# Fitting a nanobody to the helices and strands of a DUF433 protein

A protein surface that mixes aliphatic and aromatic side chains with charged ones poses a problem of both shape and solvation. A binder has to cover the nonpolar groups closely, while leaving nearby charges either a partner or access to water. The site considered here, on a DUF433 domain-containing protein from Chloroflexota, presented such a mixture across a helical face and the adjoining strands.

Target sequence: MGASTMLGMPAAVDVPLRTEDGVIRVGRSRVTLDAVIADFHGGASPEEIARHYSALHVSDVYLVIGYYLRNQADIDAYIDAQERLAADARRRYEADHPNDPLRERLIAALAEKRNPGG

Starting nanobody (VHH) sequence: QVQLQESGGGLVQAGGSLRLSCAASERISGVLAYGWFRQGPGKEREFAAAIQLIPGTTYYADSVKGRFTISRDNDKNTVYLQMNSLKPDDTAVYYCAAGRILDEPALRIPEAYDYWGQGTQVTVSS

The two are predicted to dock like this:
């Protein structure tokens, strides 16, 4: 950062997002962009989000939410891509481990919910 | 089906500047990155610059770093490549590309991109 930037014009406010191995995280924390946006859609204020994730500074949450509101289509596409990647990884794991006892219990539990009392 | 269209190429003297544009015919669902690639005479297509749309991080080939700037106009589905301090070695057909790319190594690989333009010629005379 040059001294002329500090003296002549205000420094641009960077969005506190970083990408590591294809995952976008907030500030210096391990909290994902996905988690913050999910809480926002659930109706949480930035202050509530910062209380929920103690590693976040509320100023960073405000910046992230503001950035999201100006870039909704792009961020929604990012979140969708992450969800597809996770679903693909699950399918590959299940294909390689077809008799996983935990998987069978989950499938049975889901079937019970669909046919209650029946 | 979706077309990328480059414009802004031409002939320029060494030391000059050009601004390339890449317009998508419509917003491409699921695209996470745009890239610029170039192909000089007798060479293979090589990476020049890329932008991840979120959070807007830019990446450059060493040969163009500091001289080229990739940017995006959110309102027009248009990506730009500002090329300053042009050198004869920058002479190439420049291609715009778009794809669903989450990580940096893939941004530099032409095969990772799903959509391509037809290219625009940049010629730098000395």
């Amino acid at each position: 950062m040059g001294a002329s930037t500090m003296l002549g014009m205000p420094a641009a406010v960077d969005v506190p997002l970083r990408t590591e191995d294809g995952v976008i995280r907030v500030g210096r924390s391990r909290v994902t962009l996905d988690a913050v946006i999910a809480d926002f859609h659930g109706g949480a204020s930035p202050e509530e989000i910062a209380r929920h994730y103690s590693a976040l500074h509320v100023s960073d949450v405000y910046l992230v939410i503001g950035y999201y509101l100006r870039n909704q289509a792009d961020i929604d596409a990012y979140i969708d891509a992450q969800e597809r990647l996770a679903a693909d990884a699950r399918r590959r794991y299940e294909a390689d481990h077809p008799n996983d006892p935990l998987r069978e219990r989950l499938i049975a539990a889901l079937a019970e919910k669909r046919n209650p009392g029946g | 089906q979706v077309q990328l269209q480059e414009s802004g190429g031409g002939l320029v003297q060494a030391g000059g500047s050009l601004r390339l544009s890449c317009a998508a015919s419509e917003r491409i669902s699921g695209v996470l990155a745009y890239g610029w690639f170039r192909q000089g005479p007798g060479k293979e297509r090589e990476f020049a610059a890329a932008i991840q749309l979120i959070p807007g991080t830019t990446y450059y080939a060493d040969s163009v770093k500091g001289r080229f700037t990739i940017s995006r106009d959110n309102d027009k589905n248009t990506v730009y490549l500002q090329m300053n301090s042009l050198k004869p070695d920058d002479t190439a057909v420049y291609y715009c590309a778009a794809g669903r790319i989450l990580d940096e190594p893939a941004l530099r690989i032409p095969e990772a991109y799903d959509y391509w333009g037809q290219g625009t010629q940049v010629t730098v005379s000395s």

All structures and effects on binding came from computation, not measurement. Residues are numbered sequentially along each chain, without an antibody numbering scheme.

In the starting model, the binder's CDR1 laid Leu32 against target Ala77 and Tyr78. In CDR2, Leu53, Ile54 and Pro55 covered the target from Asp74 across to Leu17, while in CDR3, Leu102 met target Tyr78 and Arg100 lay against target Arg84. Binder Arg27 and Arg72 both formed salt bridges with target Asp74. Each variant was made from, and compared with, the best design so far, called the template.

## 1. G30W

The G30W variant's predicted affinity was far lower than that of the starting template. Gly30, in the binder's CDR1, had only grazed target Ala77, and with tryptophan there the complex could not be modelled reliably. The indole may have lacked room, or the loop may have needed the backbone freedom of glycine.

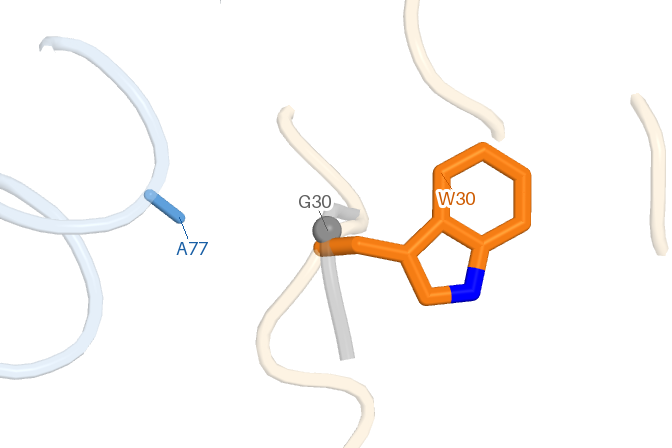
G30W is shown near target Ala77, with the variant laid onto the earlier design's pose, the old residue gray, the new one orange and the target blue. Throughout, dashed lines are the polar contacts of just the one model drawn; the text follows the consensus of the predictions, so the two can differ.

## 2. L32Y

The computed verdict on L32Y was greatly reduced binding. The binder's leucine had rested on Ala77 and Tyr78 of the target helix, whereas the tyrosine variant found no dependable placement. A long, rigid ring presumably fitted this surface less well than a branched aliphatic group.

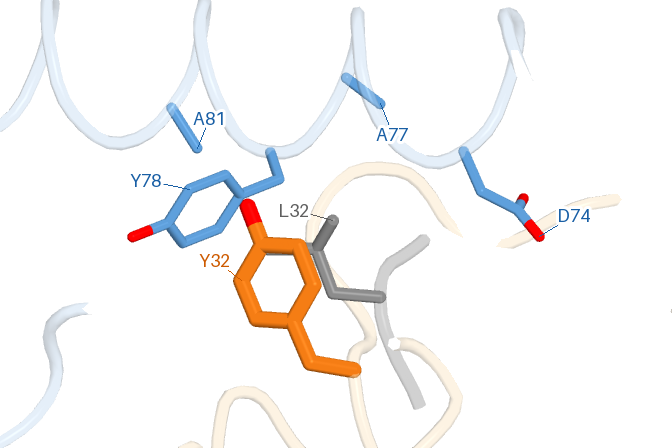
L32Y is shown with target Asp74, Ala77, Tyr78 and Ala81.

## 3. I54V

The model suggested that I54V enhanced recognition of the target. Binder Ile54 had contacted target Ile24, Tyr67, Asp74 and Ile75, and valine kept all of these except Tyr67. Elsewhere, binder Leu102 reached target Ala81, and binder Arg100 stopped pressing against target Arg84. Valine retains the β-branch with one carbon fewer, so it may have let the nanobody settle more comfortably. This variant became the template.

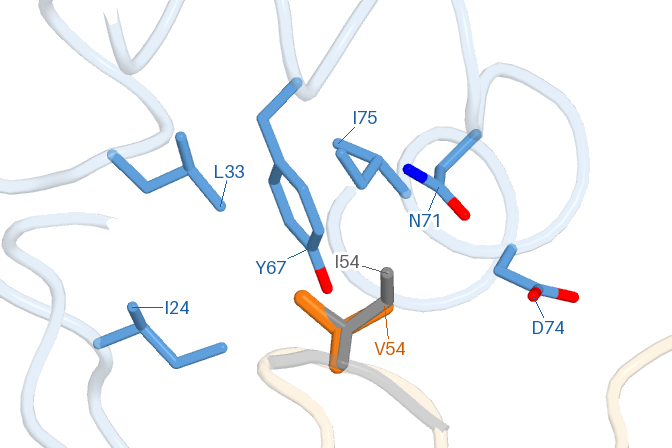
I54V is shown among target Ile24, Leu33, Tyr67, Asn71, Asp74 and Ile75.

## 4. P55H and L102E

Modelled together, P55H and L102E appeared to impair binding severely. Binder Pro55 had touched target Leu17 and made a backbone hydrogen bond to Tyr67, while binder Leu102 had covered target Tyr78 and Ala81. No trustworthy complex emerged afterwards. Both replacements brought polar groups to largely nonpolar surfaces, and either could have been responsible.

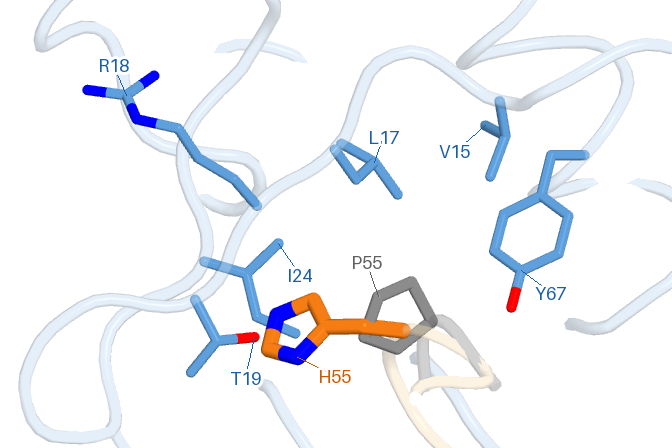
P55H is shown with the variant laid onto the earlier design's pose, near target Leu17, Ile24 and Tyr67.

## 5. P55L

Computed against the template, P55L was negative for binding. Leucine still touched target Leu17 but lost the backbone hydrogen bond to Tyr67, which binder Val54 now made. Val54 also exchanged target Asp74 and Ile75 for Tyr78, binder Leu53 left Asp74, and binder Leu102 reached target Gly22. The larger side chain seemed to have shifted CDR2, at a net cost in this template.

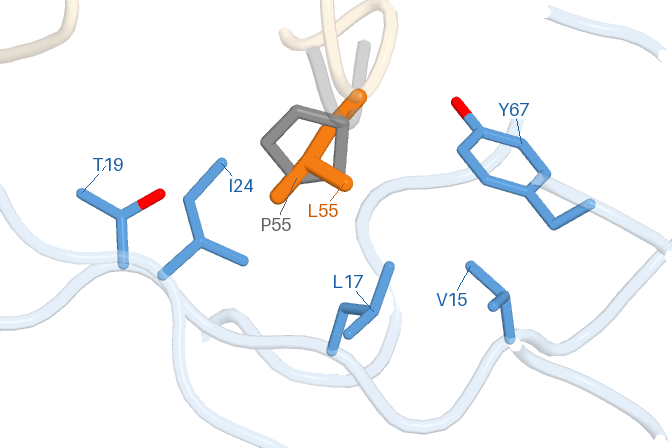
P55L is shown with target Val15, Leu17, Thr19, Ile24 and Tyr67.

## 6. Q52M and E104P

With Q52M and E104P, predicted affinity was higher than the template's. In CDR2, Gln52 had brushed target Thr19, and methionine made no lasting contact. In CDR3, Glu104 had lacked a steady partner, and proline now rested on that same threonine. Proline may have both added nonpolar contact and stiffened the loop, although neither replacement was tested alone. Both were carried forward.

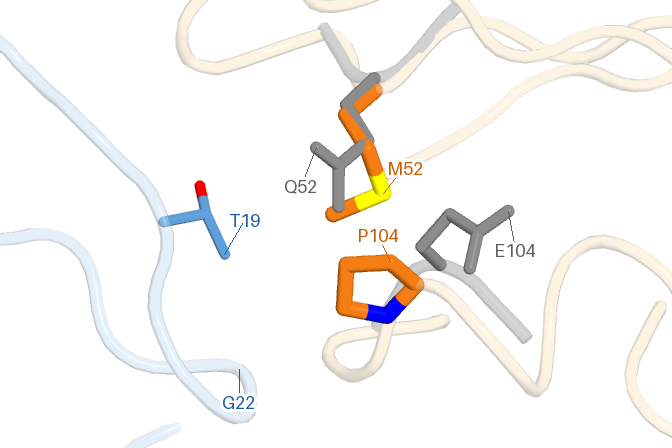
E104P and Q52M are shown with target Thr19 and Gly22.

## 7. G56R and L102F

For G56R with L102F, the prediction was much weaker binding. Binder Gly56 had scarcely reached target Tyr67, whereas arginine made a backbone hydrogen bond to it and a salt bridge with Asp74. Phenylalanine kept the leucine's contacts with target Tyr78, Ala81 and Gln82 and added Gly22. Other contacts formed too, although binder Lys76 lost its hydrogen bond to target Asn71. These mostly favorable-looking changes did not explain the result; loop strain or the cost of desolvating arginine might have contributed.

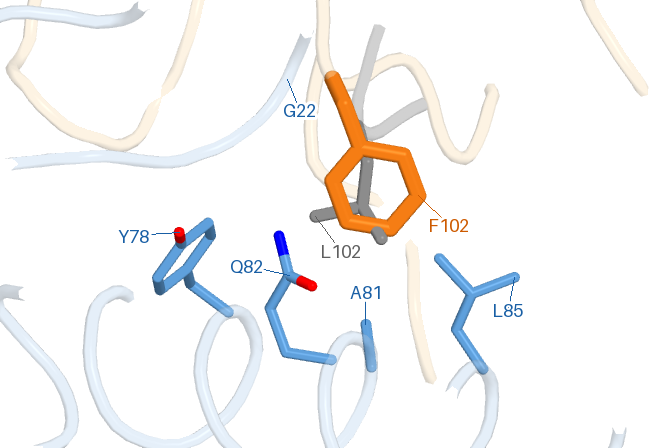
L102F is shown with target Gly22, Tyr78, Ala81, Gln82 and Leu85.

## 8. V31A and V54I

According to the model, V31A with V54I strongly hindered recognition. Binder residue 31 only skimmed target Ala77 as either valine or alanine, and the restored Ile54 regained target Tyr67. The loss agreed with the earlier preference for valine at 54, but trimming Val31 could also have unsettled CDR1.

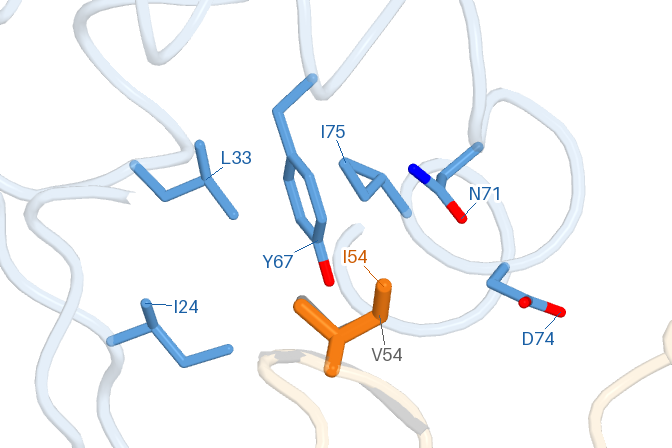
V54I is shown with target residues including Ile24, Tyr67, Asp74 and Ile75.

## 9. L32F

When L32F was modelled, it appeared to weaken binding greatly. The ring kept target Ala77 and Tyr78 and extended to Ala81, which binder Leu102 ceased to touch. Among other shifts, binder Asp103 approached the similarly charged target Asp21, and binder Lys76 lost its hydrogen bond to target Asn71. Taken with L32Y, this suggested that aromatic bulk was the difficulty at position 32, with or without a hydroxyl.

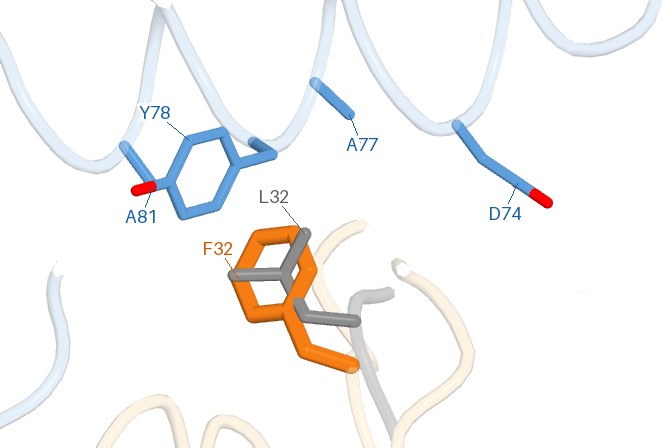
L32F is shown beside target Asp74, Ala77, Tyr78 and Ala81.

## 10. G30Y and V54I

The computed outcome of G30Y with V54I was strongly negative for binding. In the template, binder Gly30 lay at the edge of target Ala77, and Val54 sat against target Ile24, Asp74 and Ile75. The variant could not be placed with confidence. That echoed G30W and pointed to the large ring, though the return of isoleucine may have added to the loss.

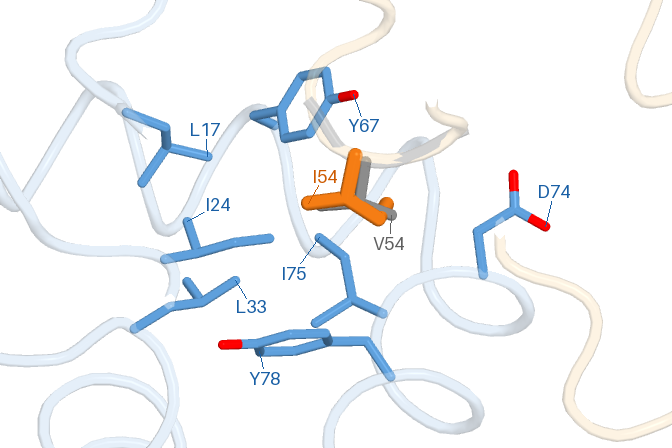
V54I is shown with target residues including Leu17, Ile24, Tyr67, Ile75 and Tyr78.

## 11. L102R

The L102R variant's expected affinity fell far below the template's. Leucine had packed against target Tyr78, Ala81 and Gln82. Arginine instead lay against target Gly22 and hydrogen-bonded to its backbone and to Gln82. Such bonds must compete with water, and they apparently did not repay the loss of nonpolar packing on the helix.

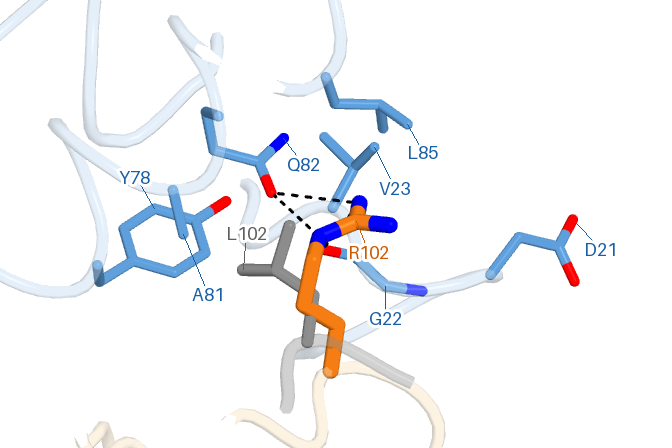
L102R is shown with target residues including Asp21, Gly22, Tyr78, Ala81 and Gln82.

## 12. L53V and D103P

The model's verdict on L53V with D103P was reduced binding. Binder residue 53 still touched target Asp74, and residue 103 remained marginal, near target Gly22. Some CDR2 contacts were gained, but binder Val54 lost target Ile24, Arg27 lost target Ala73, and the framework's Arg72 lost its salt bridge with target Asp74. These indirect losses may have mattered most, though they could not be assigned to either replacement.

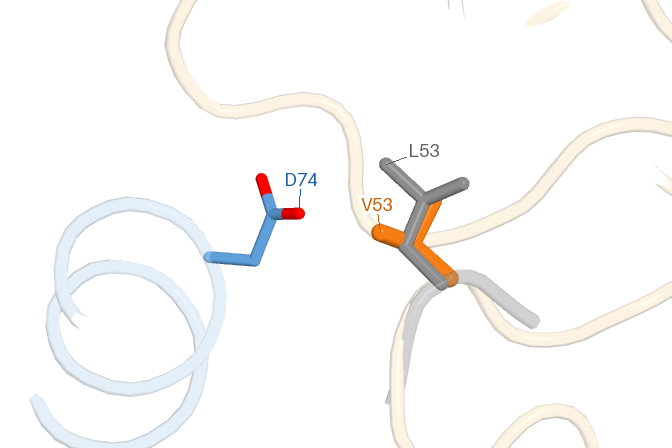
L53V is shown next to target Asp74.

## 13. S29P

The model suggested that S29P had little effect on recognition. Neither serine nor proline at this CDR1 position held a contact with the target, and a new hydrogen bond from binder Lys76 to the backbone of target Arg70 brought no evident benefit. The template kept its serine.

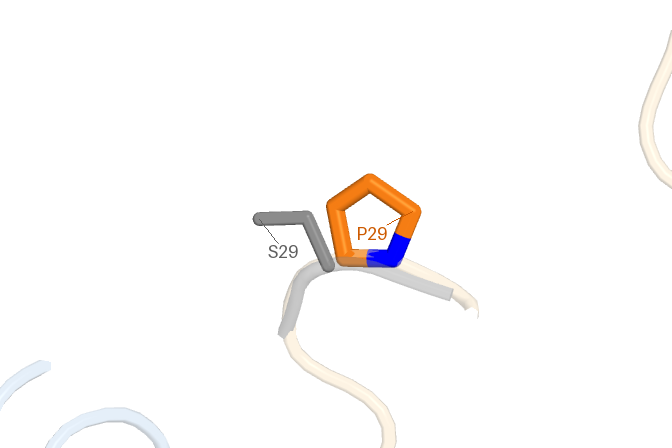
S29P is shown with no target residue close enough to be drawn.

## 14. L53Y and R100W

Modelling L53Y with R100W indicated severely impaired binding. In the template, binder Leu53 leaned on target Asp74, and binder Arg100 formed a salt bridge with target Asp80 despite the nearby Arg84. The variant had no reliable bound arrangement. Crowding by either ring, or removal of the salt bridge, could have accounted for this.

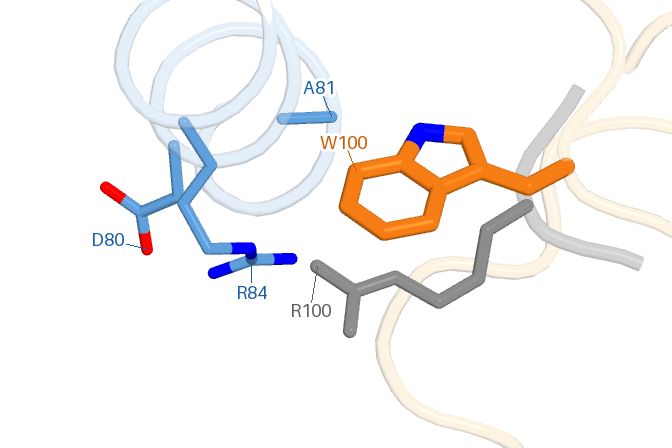
R100W is shown with target Asp80, Ala81 and Arg84.

## 15. P55L and P105S

Computed against the template, P55L with P105S was positive for binding. Where binder Pro55 had touched only target Leu17, leucine spanned Leu17, Arg18 and Tyr67. Binder Val54 gained target Tyr78 and a backbone hydrogen bond to Tyr67, while Leu53 released target Asp74. Binder residue 105 had no steady contact before or after.

Unlike in variant 5, the leucine was accommodated without Val54 leaving target Asp74 and Ile75. Serine may have relaxed CDR3, or the intervening Q52M and E104P may have changed the fit; the variants did not distinguish these explanations. Both replacements entered the template.

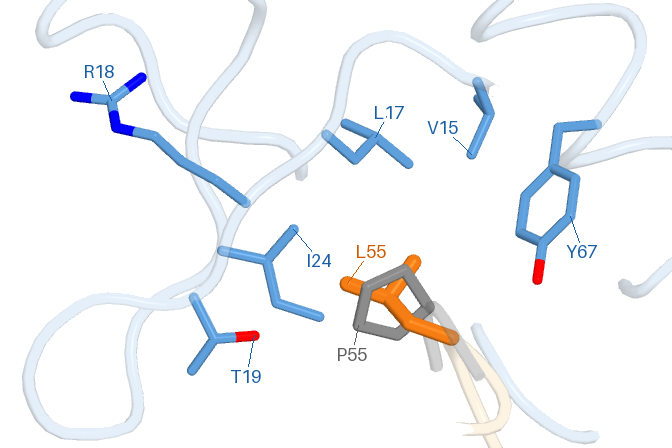
P55L is shown with target Val15, Leu17, Arg18, Thr19, Ile24 and Tyr67.

## 16. T57D and A112E

With T57D and A112E, predicted affinity was about the same as the template's. Neither original binder residue had engaged the target steadily. Asp57 now just reached target Thr19, and Glu112 still had no regular partner, so both carboxylates probably stayed solvated. Neither was retained.

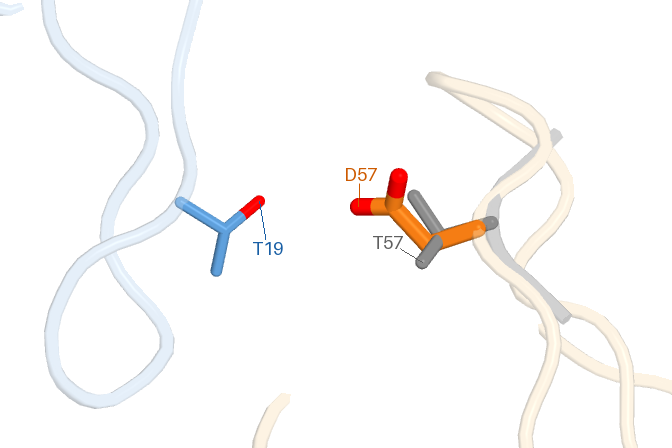
T57D is shown near target Thr19.

## 17. R100E

The computed verdict on R100E was essentially unchanged binding. Both side chains lay on target Ala81, and glutamate turned a close approach of like charges into a salt bridge with target Arg84. The contacts alone would have suggested a gain, but water may have screened the attraction and the repulsion alike. The template kept arginine.

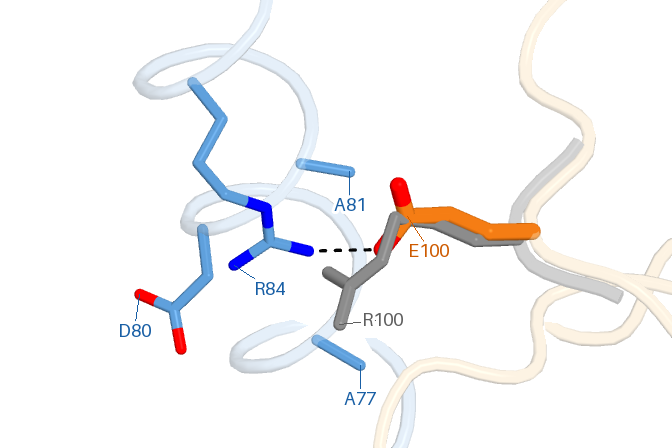
R100E is shown with target Ala77, Asp80, Ala81 and Arg84.

## The resulting design and what the site favored

The best design was variant 15, carrying Q52M, I54V, P55L, E104P and P105S. It was predicted to bind far better than the starting nanobody, and its interface was modelled with confidence.

Final sequence: QVQLQESGGGLVQAGGSLRLSCAASERISGVLAYGWFRQGPGKEREFAAAIMLVLGTTYYADSVKGRFTISRDNDKNTVYLQMNSLKPDDTAVYYCAAGRILDPSALRIPEAYDYWGQGTQVTVSS

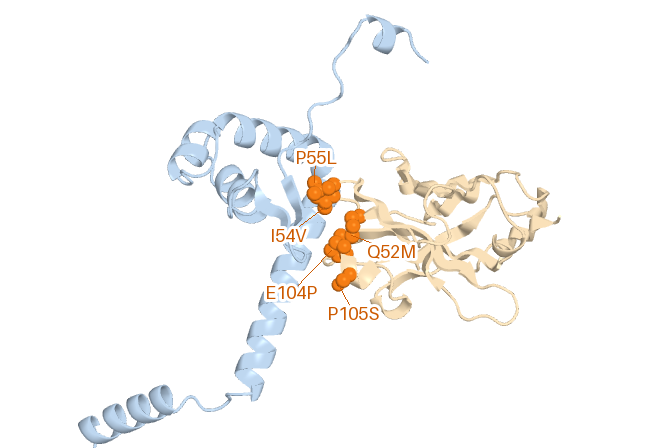
The whole final complex is shown with the target pale blue, the binder pale orange and the side chains that differ from the start as orange spheres.

The predictions favored an interface carried by modestly sized aliphatic side chains. Binder position 54 preferred valine to isoleucine against target Ile24, Asp74, Ile75 and Tyr78, with its backbone hydrogen-bonded to Tyr67. Leucine suited binder position 32, over target Ala77 and Tyr78, and position 102, over target Tyr78, Ala81 and Gln82. Binder Leu55 extended the cover along the target's strand, but was favored only in the company of Met52, Pro104 and Ser105. Around this core, binder Arg27 rested on target Ala73 and Arg72 paired with target Asp74, while binder position 100 accepted either charge.

The predictions argued against aromatic rings at binder positions 30 and 32, and against a charge in place of Leu102. Rings at 53, 100 and 102 were also suspect, although they were tried only alongside other replacements. Extra bulk, hydrogen bonds and salt bridges were no assurance of better predicted binding, and the models favored keeping Gly30 and a close fit of valine and leucine to the target's nonpolar surface.